Q: The target is a DUF6602 domain-containing protein: MDSIFNLEEFHKSITGELVSARNRVRNLIGNKNWGEEGRYKEAILRNLIKRFISPRYIVGTGFIVKNVNGKIRCTTQIDILIFDSNYPILFSEGDFYIVTPNSVKAVIEVKTRLRSGDLTEVVEKINEIGSFLEETRMLGKYDPFIGIFSYEGHHSIPSLESNIKDRIINGIKNQCYIDCITLNKDIFIKYPSLEDKFQVYHAKDFSFSFFISNLIKKVMDEPMGDESPTWFPKDKGNTKLFDIDVDI

The starting nanobody, numbered sequentially like the target, is: QVQLQESGGGLVQPGGSLTLSCAASGYGFKIYKSGWFRQAPGKENEGVAAIRSNSGATTYADSVKGRFTISRDNAKDTVYLRMNSLKPEDTAIYYCASLVFFPGSDDPDLYWGQGTQVTVSS

Predicted starting complex, target first:
Amino acid sequence: MDSIFNLEEFHKSITGELVSARNRVRNLIGNKNWGEEGRYKEAILRNLIKRFISPRYIVGTGFIVKNVNGKIRCTTQIDILIFDSNYPILFSEGDFYIVTPNSVKAVIEVKTRLRSGDLTEVVEKINEIGSFLEETRMLGKYDPFIGIFSYEGHHSIPSLESNIKDRIINGIKNQCYIDCITLNKDIFIKYPSLEDKFQVYHAKDFSFSFFISNLIKKVMDEPMGDESPTWFPKDKGNTKLFDIDVDI
Amino acid sequence: QVQLQESGGGLVQPGGSLTLSCAASGYGFKIYKSGWFRQAPGKENEGVAAIRSNSGATTYADSVKGRFTISRDNAKDTVYLRMNSLKPEDTAIYYCASLVFFPGSDDPDLYWGQGTQVTVSS
């Protein structure tokens, strides 16, 4: 029998790292200054992501711009922007970048606490960035990853569907471009490419790990081979709670 | 294997109309997205229109918005490009392209048609 390692504990440790880093800040400054904790929430996640992807891809923050008939259009500010370093960069200073759509591999909105009342606005914001990218890339083989990552949010399973269903749907205009949403460490939401529905999972400490796994798969252009599902599982089918159909 | 076959190209006067068709044939595939691209003489290949198979969501190049319409018939694995109010600058070879999934694969493959000539000339 070959050596046994604990893949389940490996993935839970990813969630544990994110929670522990966020909690270290809270243990020093409490809950009074969400703005300062907010500065660290993005950096913690960016640094973790950098550990799992090729250095070919740059992880930062900033804007995506394009030229449409002589006029510059740009996105809102992007919390986590991942792009291919083989493309020209329009501006860079520290972790701040301005890039064009063809370089973009991922766009992530990061929240410390995503309140249900804000869910529609956050979904709309990030989905509009997805639309902005689609307009330029028309038939890209690998669409960019579009995600919402929240450290905390709605956690009551019995009221989950009634609390989030319409709020998510109301944020979608014409087409859903969002790949994954975490509401907290336990609730993971996925929108598979070939289906017009969100799949909601009670992932029980795997939410962040599944988010990272789906991100890695989509950022890396090449097939990860036969071992990719083993090392980077994208969900746990038997933890599915319900679907949210997105009729357009 | 999937094969894409365009049809419907030809010569038309300015202001005229044409409809291009692209039929996909093969076994065991599912189309994720389809689109039309064109290449005019001396120019690079440019995207014209695209459509998602499940939702029917469409995207158009600015140069063709309001004049061209992409549509699909999923039962026939066929995508159409209705071109109205044609201009001489629409003269190009038009290529159909589709992103396709096969059973057991989670990565789509991109297939191209052979192209069909559209000429807009008085």

A: All structures and effects on binding here are computed estimates, not measurements.

Q: Tell me whether the nanobody gains or loses predicted affinity with R52G and S55A.

A: It loses affinity. In its CDR2, Arg52 forms a salt bridge with target Glu134 and packs against Gln175, to which its Ser55 hydrogen-bonds. Glycine and alanine lack those polar groups, and no reliable pose emerges. The starting design remains the baseline.

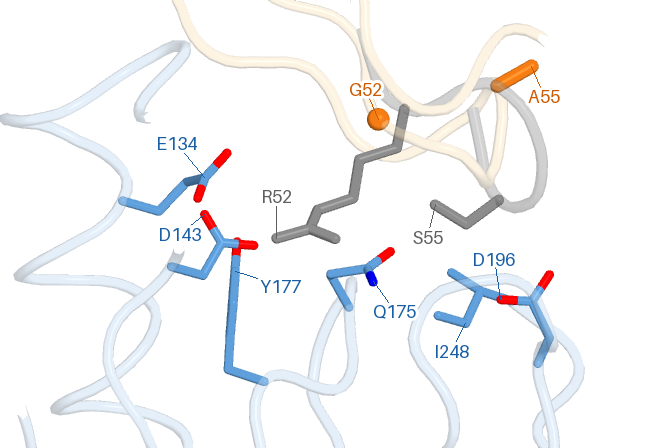
R52G and S55A overlaid on the earlier pose near target Glu134 and Gln175, with old side chains gray, new ones orange and target residues blue. Each close-up shows one of several predicted models, with close polar atoms joined by dashes; the text goes by what most predictions agree on, which may be fewer bonds.

Q: Which direction does predicted affinity move with A50F and D109L?

A: Downward, so both are dropped. The nanobody's Ala50 in CDR2 rests against target Met138 and Leu139, while its Asp109 in CDR3 only grazes target Lys141. The new placement is uncertain. Phenylalanine may crowd a snug spot, but either substitution could be responsible.

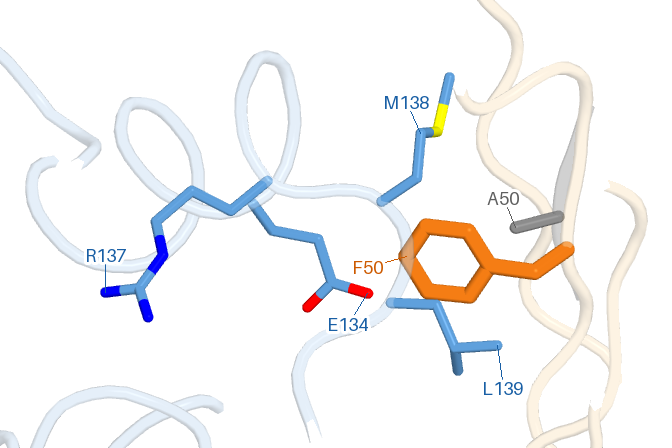
A50F beside target Met138 and Leu139.

Q: Does R52T alone loosen the modelled hold on the target?

A: Yes, it loosens, and the baseline stands. Threonine is short and neutral, so it probably cannot replace arginine's salt bridge to target Glu134. The pose becomes unreliable from this substitution alone.

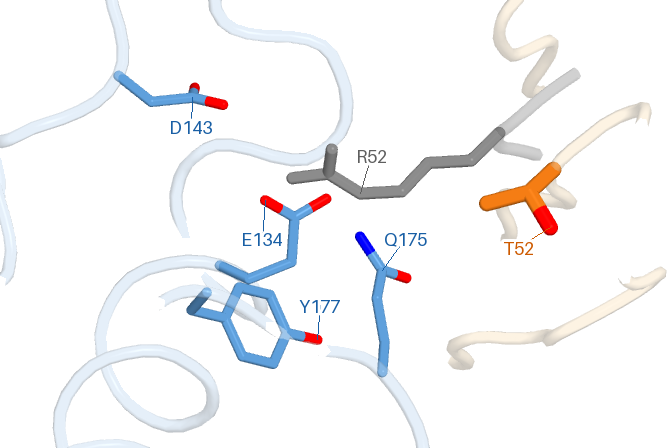
R52T near target Glu134 and Gln175.

Q: Do R52H and D106Y reduce predicted binding?

A: Yes, they reduce it, and neither is kept. Histidine is shorter than arginine and mostly uncharged, a doubtful partner for target Glu134. In CDR3, tyrosine removes the charge that pairs the nanobody's Asp106 with target Lys234. No trustworthy complex is predicted.

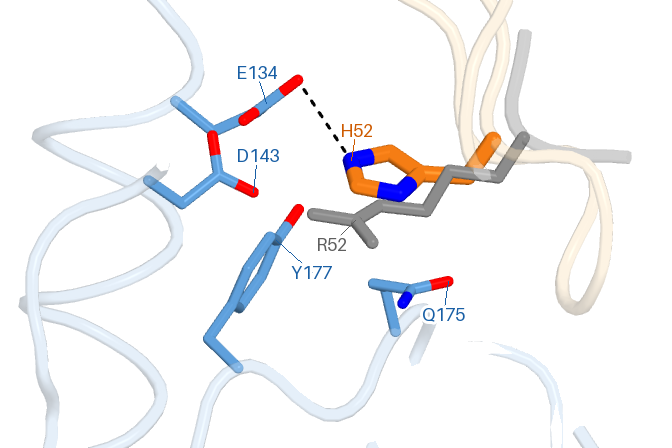
R52H near target Glu134 and Asp143.

Q: Characterise the predicted outcome of A50W and A57Q.

A: Impaired binding, so the baseline stays. Both CDR2 alanines lie against the target, Ala50 on its Met138 and Leu139, and Ala57 on its Gln175. Larger side chains may not fit, though the uncertain pose cannot show a clash.

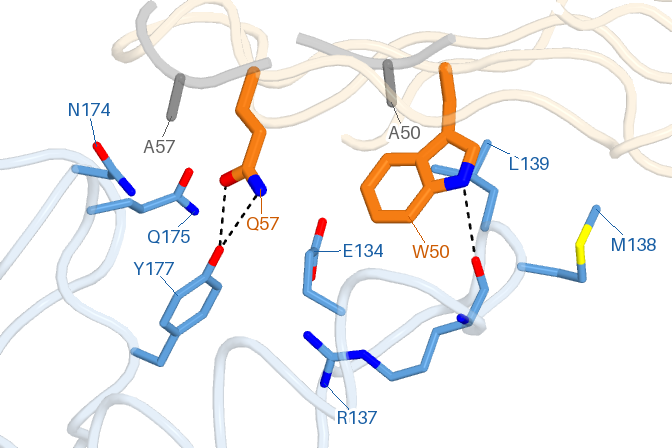
A50W and A57Q near target Met138, Leu139 and Gln175.

Q: Does the design with K33F and F101Y gain or lose predicted affinity?

A: It loses affinity and is set aside. The nanobody's Lys33 in CDR1 bridges to target Glu134 and Asp143 and leans on Leu139; its Phe101 in CDR3 packs against target Leu194. The pose is now doubtful. Losing a positive charge between acids is a plausible cause, but tyrosine's added hydroxyl may contribute.

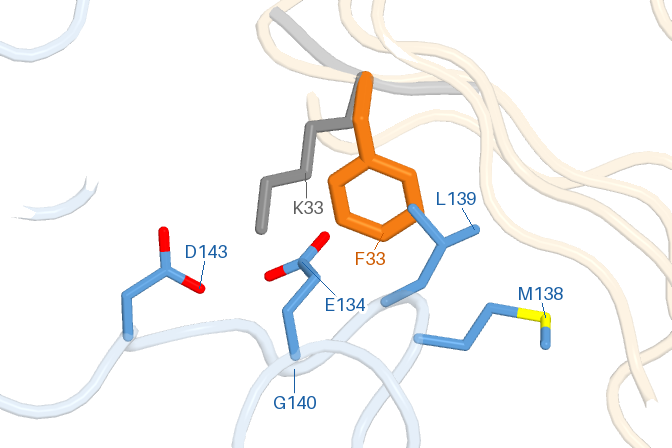
K33F overlaid on the earlier pose near target Glu134, Leu139 and Asp143.

Q: Which way does expected affinity go with R52Q and F101K?

A: Downward, with no convincing pose, so neither is retained. Glutamine can hydrogen-bond but cannot form a salt bridge with target Glu134, and lysine puts a charge where an aromatic ring meets target Leu194. Either could hurt.

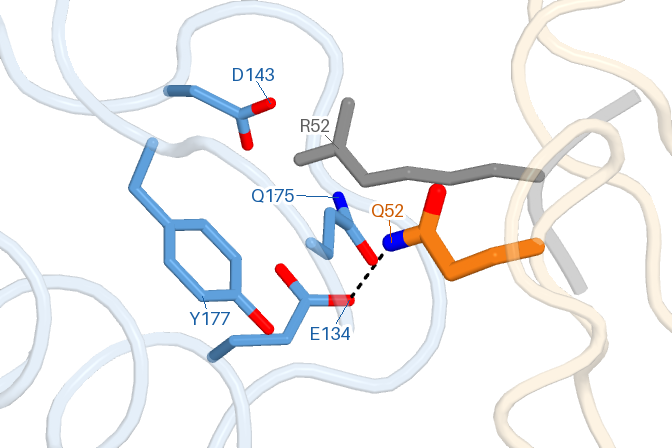
R52Q near target Glu134 and Gln175.

Q: Does D106E weaken the predicted hold?

A: No, the hold is about the same, and the baseline keeps aspartate. The nanobody's Glu106 still forms the salt bridge with target Lys234, suggesting that this pairing tolerates a longer acid.

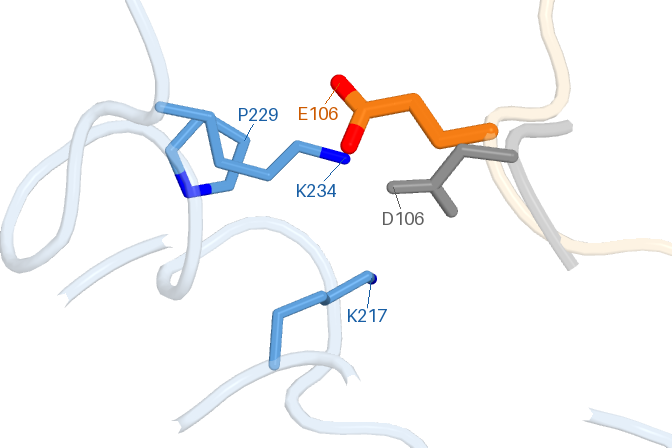
D106E with target Lys217 and Lys234.

Q: Do S34M and N54P reduce computed binding?

A: No, they increase it, and this design becomes the baseline. In CDR2, Asn54's hydrogen bond to the backbone of target Leu194 gives way to Pro54 packing on target Leu194 and Asp196. In CDR1, Met34 only brushes target Leu139, as serine does, and the nanobody's Tyr32 adds packing against target Asp143. Proline may steady the loop, but its share cannot be separated from methionine's.

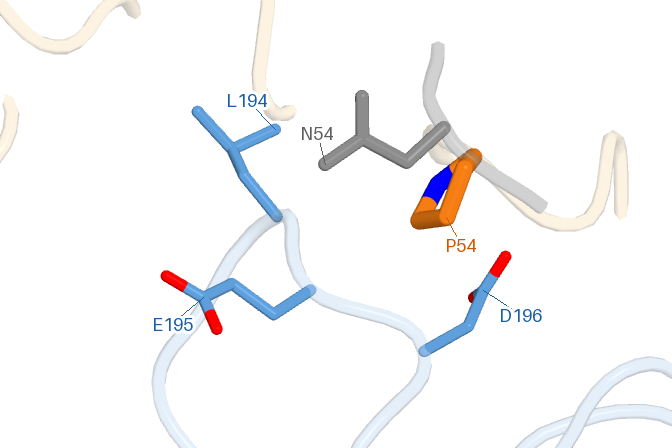
N54P beside target Leu194, Glu195 and Asp196.

Q: Characterise the predicted effect of K30R.

A: Improved binding, so it joins the baseline. Lysine and arginine both pack against target Leu194 from this CDR1 position, while the nanobody's Ala57 regains contact with target Gln175. These small differences do not clearly explain the gain.

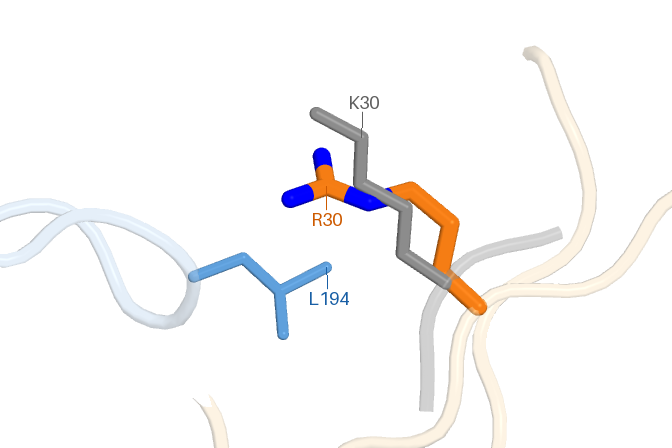
K30R beside target Leu194.

Q: Tell me whether P54K gains or loses modelled affinity.

A: It loses a great deal, and proline stays. The baseline's Pro54 nestles against target Leu194, Glu195 and Asp196. Lysine might seem suited to those acids, yet no dependable pose results. Since asparagine and proline both fit, the site may prefer compact side chains.

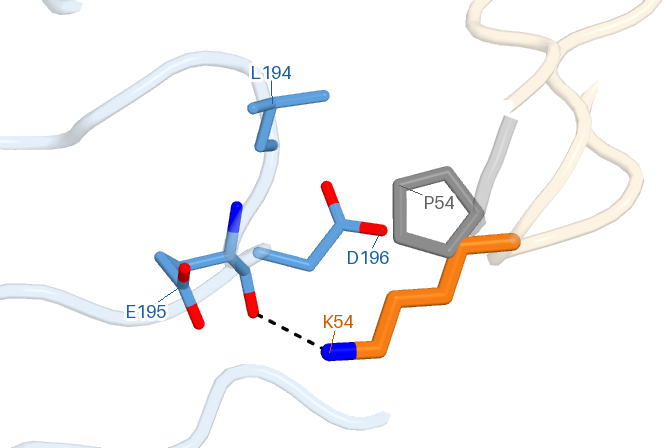
P54K near target Leu194, Glu195 and Asp196.

Q: Which direction does predicted affinity take with R52S and S55N?

A: Sharply downward, so both are discarded. The baseline's Arg52 now bridges to target Glu134 and Asp143 and packs against Gln175 and Tyr177. Serine probably cannot fill that role, and asparagine may disturb the hydrogen bond from the nanobody's Ser55 to target Gln175. The new arrangement is unresolved.

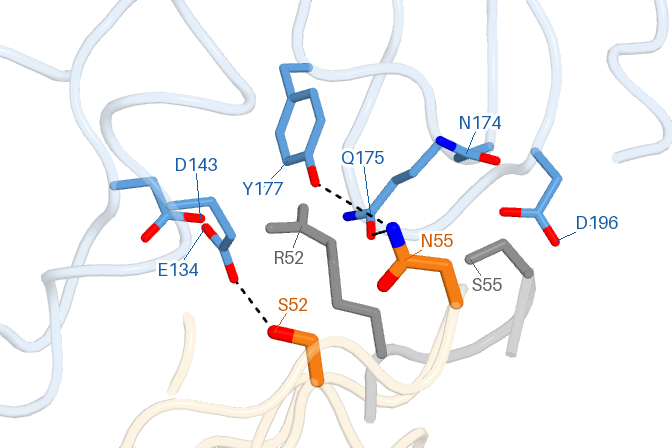
R52S and S55N near target Glu134, Asp143, Gln175 and Tyr177.

Q: Do Y32Q and T59Q loosen the expected hold?

A: Yes, greatly, and the baseline is unchanged. The nanobody's Tyr32 hydrogen-bonds to target Asp143 and packs against it, Ser193 and Leu194. Its Thr59 in CDR2 lies on target Glu134, Glu135 and Met138. Flexible glutamines may match neither shape, and the model cannot place this design reliably.

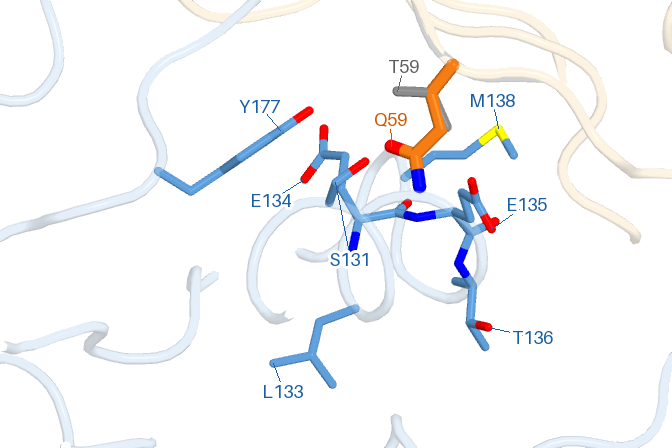
T59Q overlaid on the earlier pose near target Glu134, Glu135 and Met138.

Q: Do L99V and D109N reduce predicted binding?

A: No, they increase it substantially, giving a new baseline. In CDR3, Leu99 packs on target Leu139 and Lys141, whereas Val99 only skims that loop. Asn109 grazes target Lys141, where the baseline's aspartate has no steady contact.

Elsewhere, the nanobody's Lys33 trades its salt bridge with target Glu134 for a hydrogen bond to the backbone of target Gly140. Its Asp106 gains a salt bridge to target Lys217, and its Pro108 packs on target Lys141. The smaller valine may let the target loop settle differently, though neither substitution is isolated.

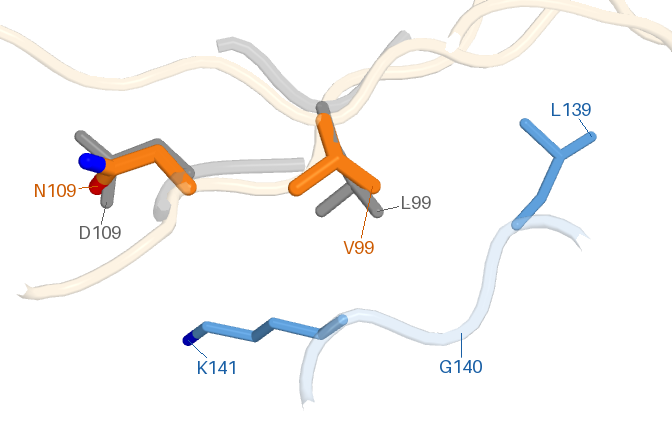
L99V and D109N near target Leu139, Gly140 and Lys141.

Q: Characterise the computed outcome of D107N and L110N.

A: Impaired binding, so neither carries forward. In CDR3, Asn107 keeps aspartate's packing on target Pro223 but loses its salt bridge to target Lys217. Asn110 still meets target Lys141, as leucine does. The lost charge pair is the likelier cause, though that is an inference.

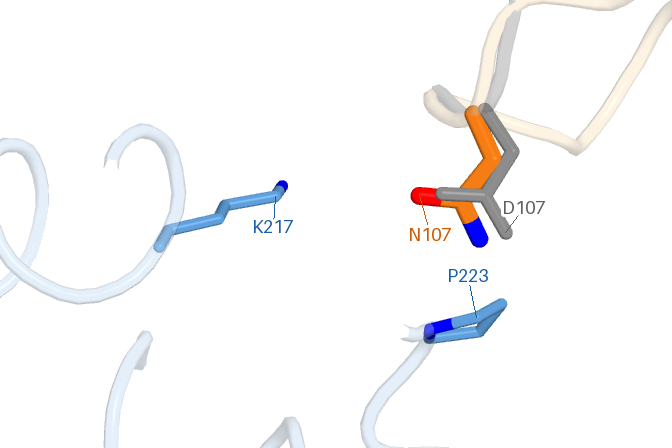
D107N beside target Lys217 and Pro223.

Q: Does G35E gain or lose predicted affinity?

A: It loses heavily, and glycine stays. The nanobody's Gly35 in CDR1 just reaches target Leu139, while Glu35 brushes target Arg137 and Met138 instead. The nanobody's Ala50 loses target Met138 and Leu139, although its Phe37 picks up Met138. Its Lys33 loses the bond to target Gly140 and lands near the like-charged Arg137. Glutamate appears to displace the target loop from a hydrophobic seat.

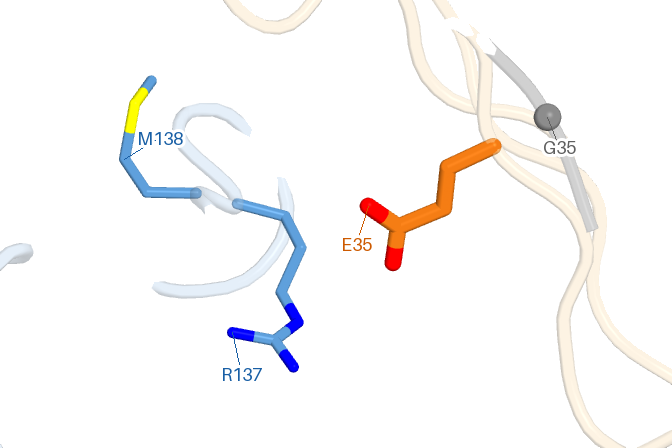
G35E near target Arg137 and Met138, with the old binder laid onto the new pose.

Q: Which direction does modelled affinity move with S53V and L110A?

A: Upward, and both enter the baseline. In CDR2, Ser53's faint contact with target Ser193 fades with valine, while Ala110 keeps leucine's packing on target Lys141. The nanobody's Val99 now packs on Lys141 too, and its Pro54 leaves target Asp196. The contacts offer no clear explanation for the gain.

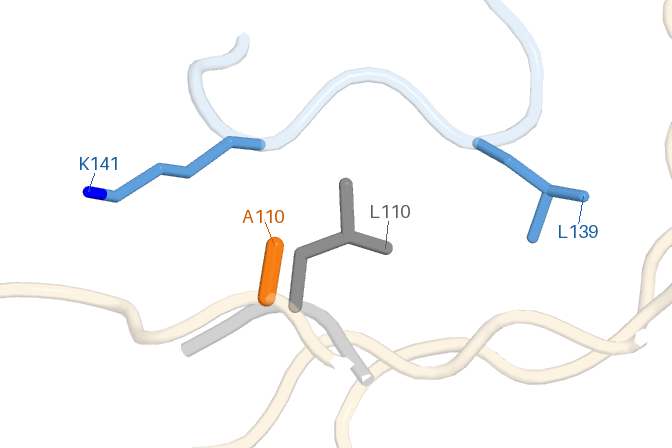
L110A beside target Leu139 and Lys141.

Q: Which design is best overall?

A: This last baseline, carrying K30R, S34M, S53V, N54P, L99V, D109N and L110A. It is predicted to bind far better than the start, with a confidently modelled interface: QVQLQESGGGLVQPGGSLTLSCAASGYGFRIYKMGWFRQAPGKENEGVAAIRVPSGATTYADSVKGRFTISRDNAKDTVYLRMNSLKPEDTAIYYCASVVFFPGSDDPNAYWGQGTQVTVSS

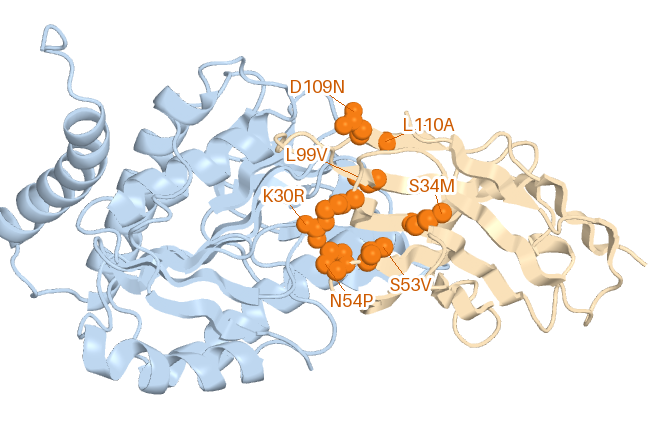
The final complex, with the target pale blue, the nanobody pale orange and side chains that differ from the start as orange spheres.

Q: What does this target want from a binder?

A: The predictions favor complementary charges. The nanobody's Arg52 pairs with target Glu134 and Asp143, and its Lys33 with target Asp143 and the Gly140 backbone. In CDR3, either acid at position 106 suits target Lys234, and Asp107 meets target Lys217.

They also favor room for the target loop from Met138 to Lys141, lined by the nanobody's small Gly35, Ala50, Val99 and Ala110, along with Phe37, Thr59 and Pro108. Target Leu194 is surrounded by the nanobody's Tyr32, Phe101, Pro54 and Arg30, the last also hydrogen-bonding to its backbone in the final model. Target Gln175 takes the nanobody's small Ser55 and Ala57.

On the nanobody, the predictions argue most directly against replacing Arg52 or placing lysine at 54 or glutamate at 35. Bulky rings at 50 and the loss of Tyr32, Lys33 or Asp107 also look unfavorable, though that evidence comes only from paired substitutions.